# Mutational analysis of an antibody Fv against a plasmid stabilization protein

The starting design is an antibody Fv that sits with both chains against a plasmid stabilization protein from Burkholderiales.

Target sequence: MSHKVKVLAYAKDDYREIRGYVKRKFGDKVWMTVEADFKKLLLQIADMPLAGFVPEEIEALGLVHYRQRLVGQTRVIYQIKGEEIFVHMFVDTGKDFASVLYDRLMSK

Starting design: VH: QVQLVQSGAEVKKPGASVKVSCKASGYNFILHAYHWVRQAPGQGLEWMGRIVPIRDWIKYAPRLQDRVTMTRDTSTSTVYMELSSLRSEDTAVYYCARAGNESLKYWGQGTTVTVSS VL: DVVMTQSPLSLPVTLGQPASISCKSSQSLQNPDGQNALNWFQQRPGQSPRRLIYWASNRDSGVPDRFSGSGSGTDFTLKISRVEAEDVGVYYCMQSFQKPYTFGQGTRLEIK

Computed backbone of the complex, before any changes:
């Protein structure tokens, strides 16, 4: 039985930024491939949420039930809550992940 | 800019201990993992362990776990590595490094520790 | 522990010529997403190590594009398309797939 995946508002903003960058830099054909990869990954997360990796940065912050998957240079960070899955962010691997993670999830 | 500045060179006798400091400058000291790596003269690199200051979360290399202690002082943005019961084979340059991308992204200048009778 | 084996250990190269360094791991470094926890470092004479490549093929910022990493699973390669005088030093691969992190023995690159 698949879990229900919800992409949170900040993560939708992240996704739009990635789409804009890829389209401008590499064109629509490359974006179509990248978009297909993201859609496939979200289906895999829904089907096998525990297959995701737990980065050391997440463990260090005590963020239980958070996991990561990767599409190219993008981390997809999601939280498992029962039968629901919340996608919190899409983060470029070149960014300071510990800081982005803390700012998005801990500094409220 | 991220910088890691280590304490100065040390000369120790066998059986003593040494404590090397690594002061981080830049934002978010407590959020990052800090690793220690050593290099004996003319030799390769050996990972010793790492500490994540926010939770004082530590992992030691199994070969050294009985002799190494890693600590931090959040008020000074400093991590420490202490190696006890020193032997001549502990003569090395000791590096601190800050993690990034499941790797060792930023490196300190190194601290030479000489163990001689 | 994961054993990392580099070859060659000594690599004399003529200026402007390509160089290639091999690194093999005793087990796969690949995660389910296809990323490999394999890193390359350069240590110039008298200096600290500097990261060149992370995740097998990702060049760090400020690293010249003549450096490239490739490979997957257990077999990895660092290439320098045209060796320059500043490239002299020792090159190390390191696996960060599991702790303890482990390094290859190093490859000393020299200009002949």
């Amino acid at each position: 039985m698949s879990h229900k995946v919800k992409v949170l508002a900040y993560a939708k903003d992240d996704y739009r930024e990635i789409r804009g960058y890829v389209k401008r830099k590499f064109g629509d054909k490359v974006w179509m491939t990248v978009e297909a990869d993201f859609k496939k990954l979200l289906l895999q997360i829904a089907d096998m949420p525990l297959a995701g990796f737990v980065p050391e940065e997440i463990e260090a912050l005590g963020l239980v039930h958070y996991r990561q998957r990767l599409v190219g240079q993008t981390r997809v960070i999601y939280q498992i809550k029962g039968e629901e899955i919340f996608v919190h962010m899409f983060v470029d691997t070149g960014k300071d992940f510990a800081s982005v993670l803390y700012d998005r999830l801990m500094s409220k | 800019q991220v910088q890691l500045v280590q304490s100065g060179a040390e000369v120790k006798k066998p059986g003593a201990s040494v404590k090397v400091s690594c002061k981080a400058s830049g934002y978010n000291f407590i959020l990052h993992a800090y690793h220690w790596v050593r290099q004996a003269p003319g030799q390769g690199l050996e990972w010793m362990g790492r500490i994540v200051p926010i939770r004082d979360w530590i992992k030691y290399a199994p070969r050294l776990q009985d002799r190494v202690t890693m600590t931090r002082d959040t008020s000074t943005s400093t991590v420490y590595m202490e190696l006890s019961s020193l032997r001549s084979e502990d003569t090395a340059v000791y590096y601190c490094a800050r993690a990034g991308n499941e790797s060792l992204k930023y490196w300190g200048q190194g601290t030479t520790v000489t163990v001689s009778s | 522990d994961v054993v990392m084996t580099q070859s060659p250990l000594s690599l004399p190269v003529t200026l402007g010529q390509p160089a290639s360094i091999s690194c093999k791991s005793s087990q796969s470094l690949q995660n389910p997403d296809g990323q490999n926890a394999l890193n390359w470092f350069q240590q110039r004479p008298g200096q600290s190590p500097r990261r060149l490549i992370y995740w097998a093929s990702n060049r760090d910022s400020g690293v010249p594009d003549r450096f490239s990493g490739s490979g997957s699973g257990t077999d990895f390669t660092l290439k320098i398309s045209r060796v320059e005088a500043e490239d002299v030093g020792v090159y190390y691969c390191m696996q960060s797939f599991q702790k303890p992190y482990t390094f290859g023995q190093g490859t000393r690159l020299e200009i002949k």

Numbering is sequential along each chain. Antibody residues are labelled heavy or light, and unlabelled residues belong to the target. The heavy chain's second loop covers the acidic helix spanning E56 to A60, its first meets the helix bearing A98 and Y102, and its third reaches R75, T93 and D96. The light chain's first loop lies over R69 and L70.

All structures and mutational effects here are computed predictions, not measurements. Each mutant is built on and compared with the template, the best design so far.

## 1. Heavy W57K/E102D

Heavy W57 rests against E56, E59 and A60, while heavy E102 pairs with R75. The predicted effect on binding is negative. The lysine forms a salt bridge with E59, but the aromatic packing and the R75 pairing disappear; either loss could be responsible.

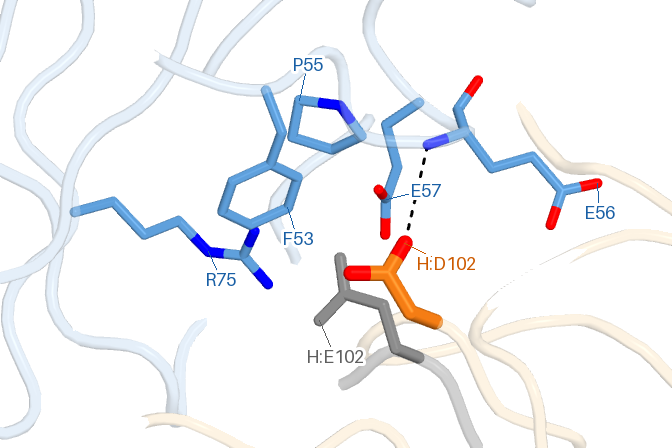
Heavy E102D, with the old side chain gray, the new one orange, and target residues including E56, E57 and R75 blue. Only one of the repeated predictions is pictured each time, with dashes for its possible hydrogen bonds; the description keeps to bonds found in a majority of the models.

## 2. Heavy L31W

Heavy L31 lies against A98 and Y102. In the model, this variant looks like a far worse binder than the template. It cannot be placed reliably, so its contacts are unknown, but tryptophan may be too bulky here.

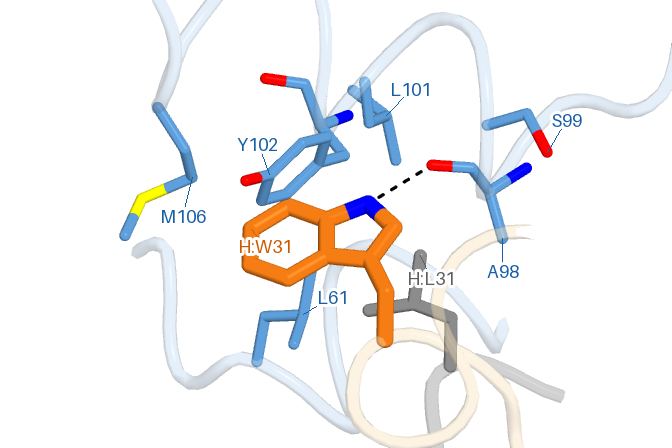
Heavy L31W with target A98, S99 and Y102.

## 3. Heavy W57Y

Tyrosine replaces the tryptophan covering E56, E59 and A60. Evaluated computationally, the mutation helps binding, and this mutant becomes the template. Tyrosine still covers E59 and A60 and adds a hydrogen bond to E59, suggesting that a ring bearing a hydroxyl suits this acidic surface.

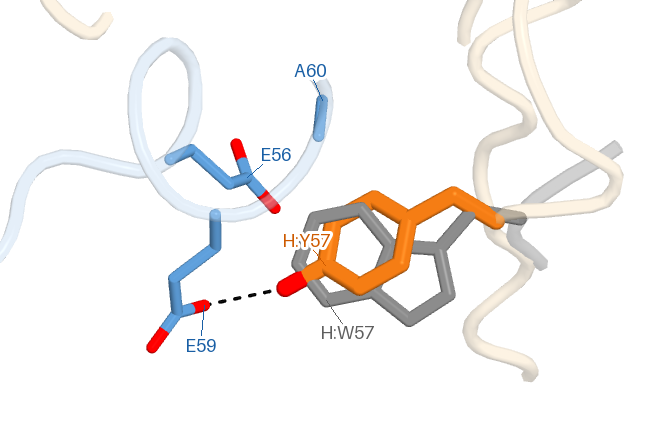
Heavy W57Y with target E56, E59 and A60.

## 4. Heavy L31I/light P32I

Heavy L31 contacts A98 and Y102, whereas light P32 has no stable partner. Together the mutations boost predicted affinity, and both enter the template. Heavy I31 adds contact with S99, and light I32 reaches A51 and R69. Broader packing probably helps, though neither mutation can be credited alone.

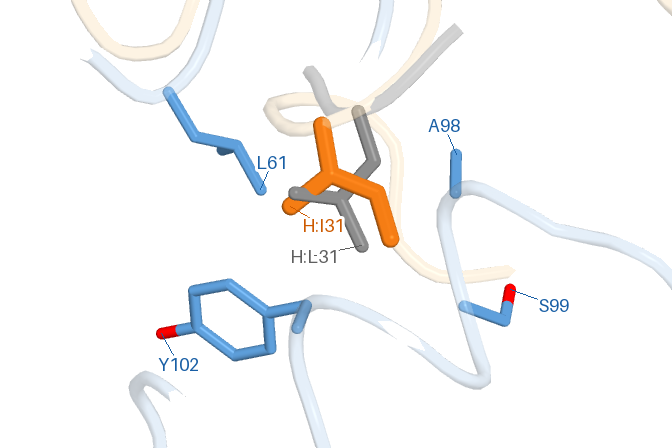
Heavy L31I with target A98, S99 and Y102.

## 5. Light I32M/Q35E

Light I32 touches A51 and R69, and light Q35 leans on L70. The computed effect on binding is negative. Both replacements keep those partners, so the contacts explain little. Methionine's flexibility, or a charge beside nonpolar L70, may be costly.

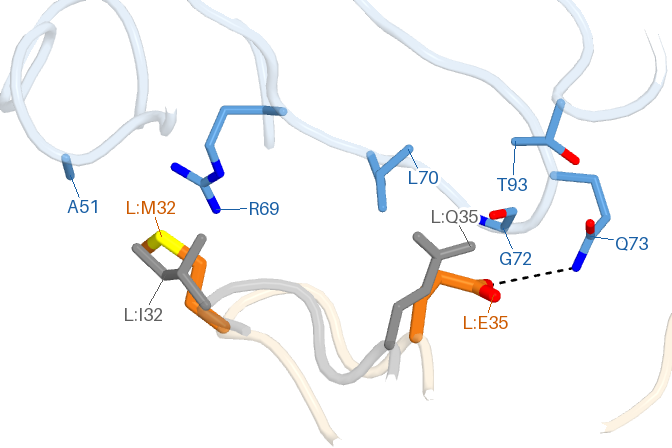
Light I32M/Q35E with target A51, R69 and L70.

## 6. Heavy N28I/R55K

Heavy N28 makes no lasting contact in this template; heavy R55 hydrogen-bonds to the A60 backbone and lies along L61 and G62. The modelled variant looks like a worse binder. Isoleucine gains Y102, but lysine only grazes L61, and losing arginine's reach and backbone bond plausibly outweighs the gain.

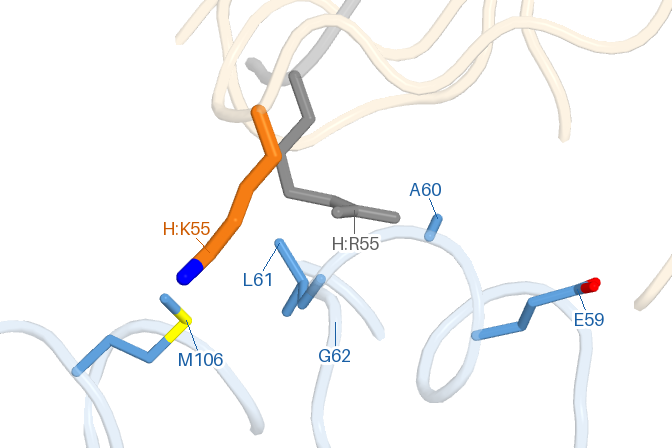
Heavy R55K with target A60, L61 and G62.

## 7. Heavy R55K/R98T

Heavy R55 holds the A60 backbone, and heavy R98 pairs with D96. On evaluation, the combination hurts predicted binding. Lysine merely brushes L61 and G62, and threonine loses the salt bridge. Either loss may matter, despite a restored hydrogen bond from heavy H32 to D96.

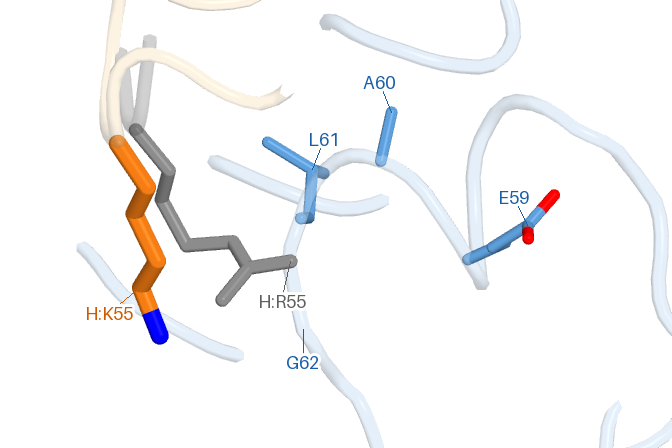
Heavy R55K with target E59, A60, L61 and G62.

## 8. Heavy Y57D/light D33P

Heavy Y57 engages E59 and A60, while light D33 bridges to R69 and hydrogen-bonds to the L70 backbone. These mutations compromise expected affinity. Neither new residue keeps a stable contact. Aspartate may be repelled by the acidic helix, and proline offers no charge to complement R69.

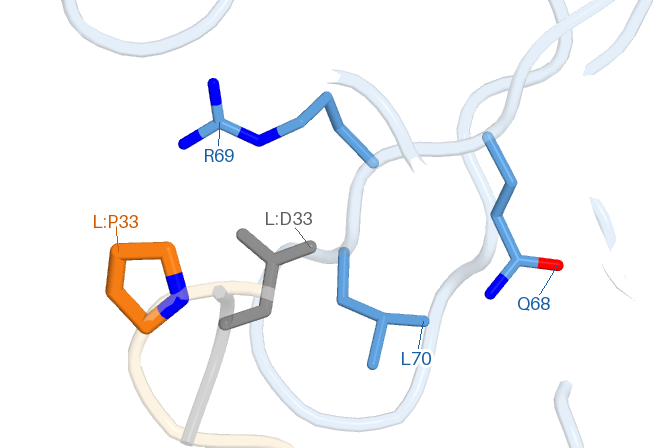
Light D33P with target Q68, R69 and L70.

## 9. Light Q35I

Light Q35 sits against L70. The modelled effect of isoleucine on binding is negative. The L70 contact persists and neighbouring residues gain others, leaving the decline unexplained. Greater hydrophobicity is apparently not enough here.

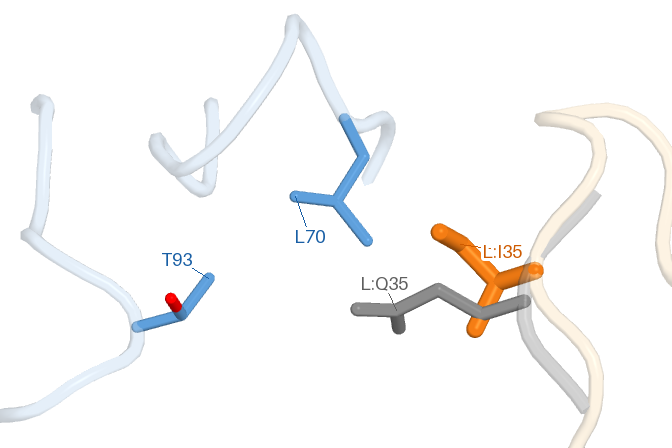
Light Q35I with target L70 and T93.

## 10. Heavy V52Y/heavy N101Q/light D33Y

Heavy V52 touches A60, heavy N101 bonds to the T93 backbone, and light D33 holds R69 and L70. As predicted, the variant looks like a far worse binder. Both tyrosines find packing partners, but the R69 salt bridge and both backbone hydrogen bonds vanish. Added bulk seemingly cannot replace these polar interactions.

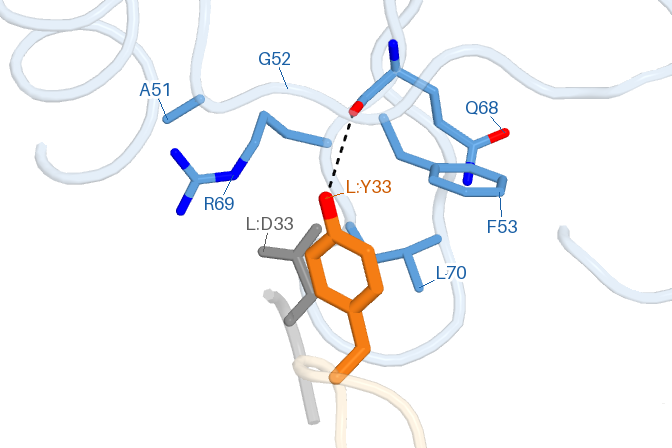
Light D33Y with target F53, R69 and L70.

## 11. Light D33E

This mutation lengthens the acid engaging R69 and L70 by one methylene. In the computed evaluation, it hurts binding severely. Glutamate retains the salt bridge and backbone bond, although light I32 loses R69. The contacts hardly explain so large a drop; the longer side chain may strain the loop.

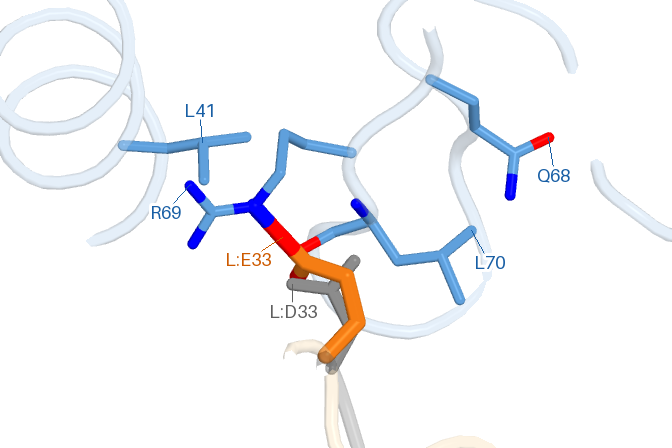
Light D33E with target R69 and L70.

## 12. Heavy I31L/Y57W/N101D

Heavy I31 contacts A98, S99 and Y102, while heavy Y57 bonds to E59 and heavy N101 to the T93 backbone. The mutations compromise predicted affinity. Leucine and tryptophan preserve the packing, but both hydrogen bonds are lost, along with the salt bridge from heavy R98 to D96. These polar losses are a likely cause.

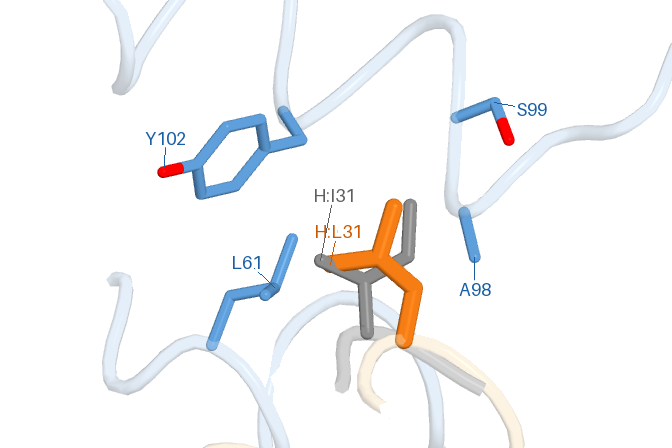
Heavy I31L with target A98, S99 and Y102.

## 13. Heavy I31L/heavy V52I/light I32P

Heavy I31 meets A98, S99 and Y102, heavy V52 meets A60, and light I32 meets A51 and R69. The expected effect on binding is negative. Heavy I52 adds E56, but leucine loses S99 and proline disengages. Reversing both mutations of mutant 4 probably accounts for the decline.

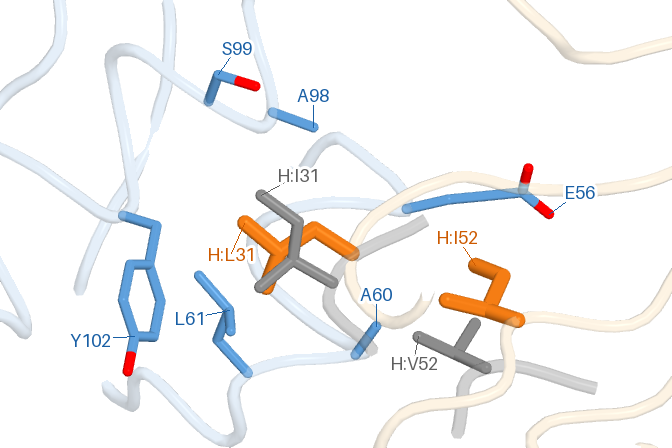
Heavy I31L/V52I with target E56, A60, A98 and Y102.

## 14. Heavy R50Y/heavy I54V/light I32A

Heavy R50 pairs with E56, heavy I54 contacts L61 and Y102, and light I32 contacts A51 and R69. The computed variant looks like a far worse binder than the template. Tyrosine still touches E56, but that glutamate loses its salt bridges to both chains, and the smaller valine and alanine scarcely reach the target. Lost charge pairing and lost packing may both contribute.

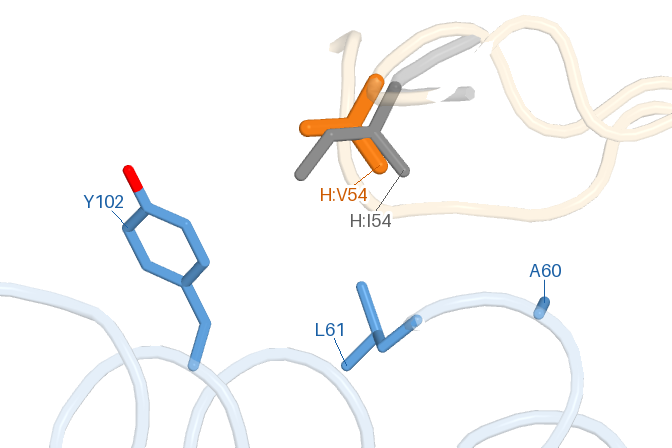
Heavy I54V with target A60, L61 and Y102.

## 15. Heavy R55Y/N101Q

Heavy R55 and heavy N101 bond to the backbones of A60 and T93, respectively. Evaluated in the model, the pair of mutations hurts binding. Tyrosine settles against L61 and M106, while glutamine only skims E57 and T93. The missing backbone bonds are again a plausible cause.

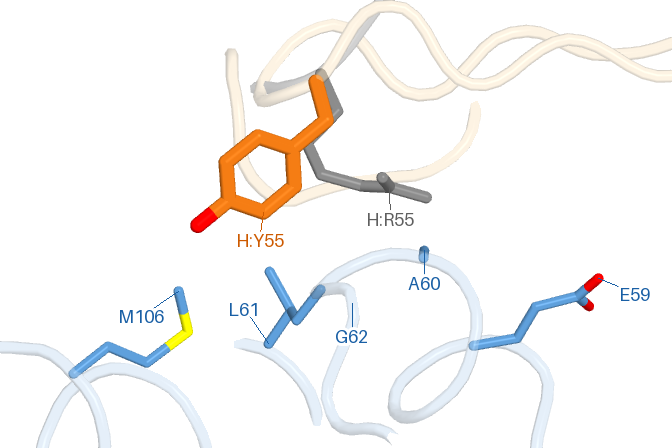
Heavy R55Y with target A60, L61 and M106.

## 16. Heavy R50K/heavy Y57V/light Y101K

Heavy R50 and light Y101 both engage E56, and heavy Y57 contacts E59 and A60. The mutations spare predicted affinity, leaving it about level, and the template is retained. Valine disengages and light K101 hardly reaches E56, but heavy K50 bridges both E56 and E59, which may compensate.

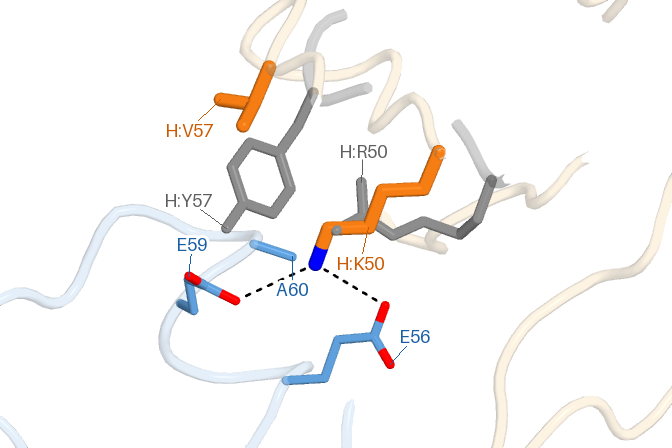
Heavy R50K/Y57V with target E56, E59 and A60.

## 17. Heavy V52I/G100H/K105L

Heavy V52 touches A60, while heavy G100 and heavy K105 lack stable target contacts. The predicted effect on binding is positive, and all three mutations are kept. Histidine hydrogen-bonds to the T93 and K95 backbones and lies against G94, isoleucine adds E56, and leucine remains unengaged. The histidine's hold on this loop is a plausible explanation, but no mutant isolates it.

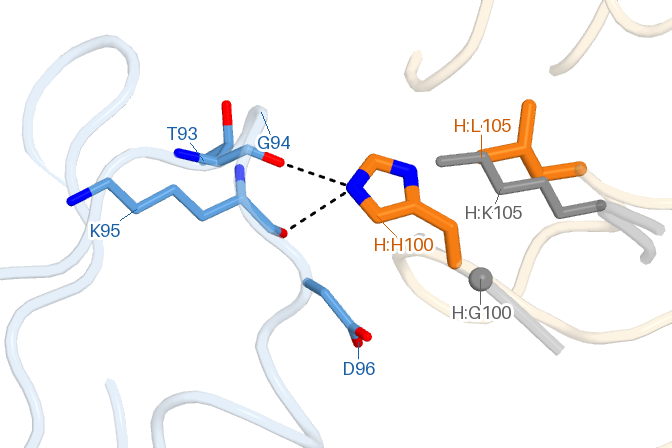
Heavy G100H/K105L with target T93, G94, K95 and D96.

## The final design and the target's preferences

Mutant 17 is the best design overall and is predicted to bind far better than the start. It carries heavy L31I/V52I/W57Y/G100H/K105L and light P32I.

Final design: VH: QVQLVQSGAEVKKPGASVKVSCKASGYNFIIHAYHWVRQAPGQGLEWMGRIIPIRDYIKYAPRLQDRVTMTRDTSTSTVYMELSSLRSEDTAVYYCARAHNESLLYWGQGTTVTVSS VL: DVVMTQSPLSLPVTLGQPASISCKSSQSLQNIDGQNALNWFQQRPGQSPRRLIYWASNRDSGVPDRFSGSGSGTDFTLKISRVEAEDVGVYYCMQSFQKPYTFGQGTRLEIK

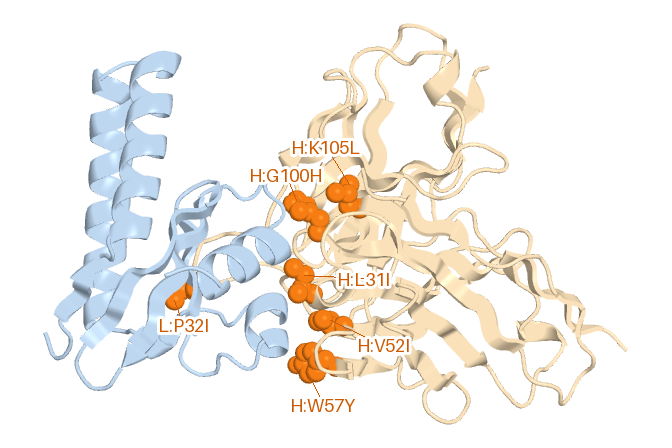
The final complex, with the target pale blue, the antibody pale orange, and side chains that differ from the start as orange spheres.

Along the acidic helix, the predictions favor a positive charge at heavy 50 facing E56, arginine at heavy 55 for the A60 backbone, and tyrosine over tryptophan at heavy 57. For packing, they favor mid-sized aliphatic side chains, with isoleucine at heavy 31, 52 and 54 and at light 32. The loop from T93 to D96 appears to suit polar partners: heavy R98, heavy H100 and heavy N101. Many of these preferences rest on combined mutations and remain tentative.

Single mutations give firmer evidence for aspartate at light 33, facing R69 and the L70 backbone, and for glutamine over isoleucine at light 35. The predictions argue against tryptophan at heavy 31, against trading backbone hydrogen bonds for bulk, and against lengthening light D33, even when its charge is preserved.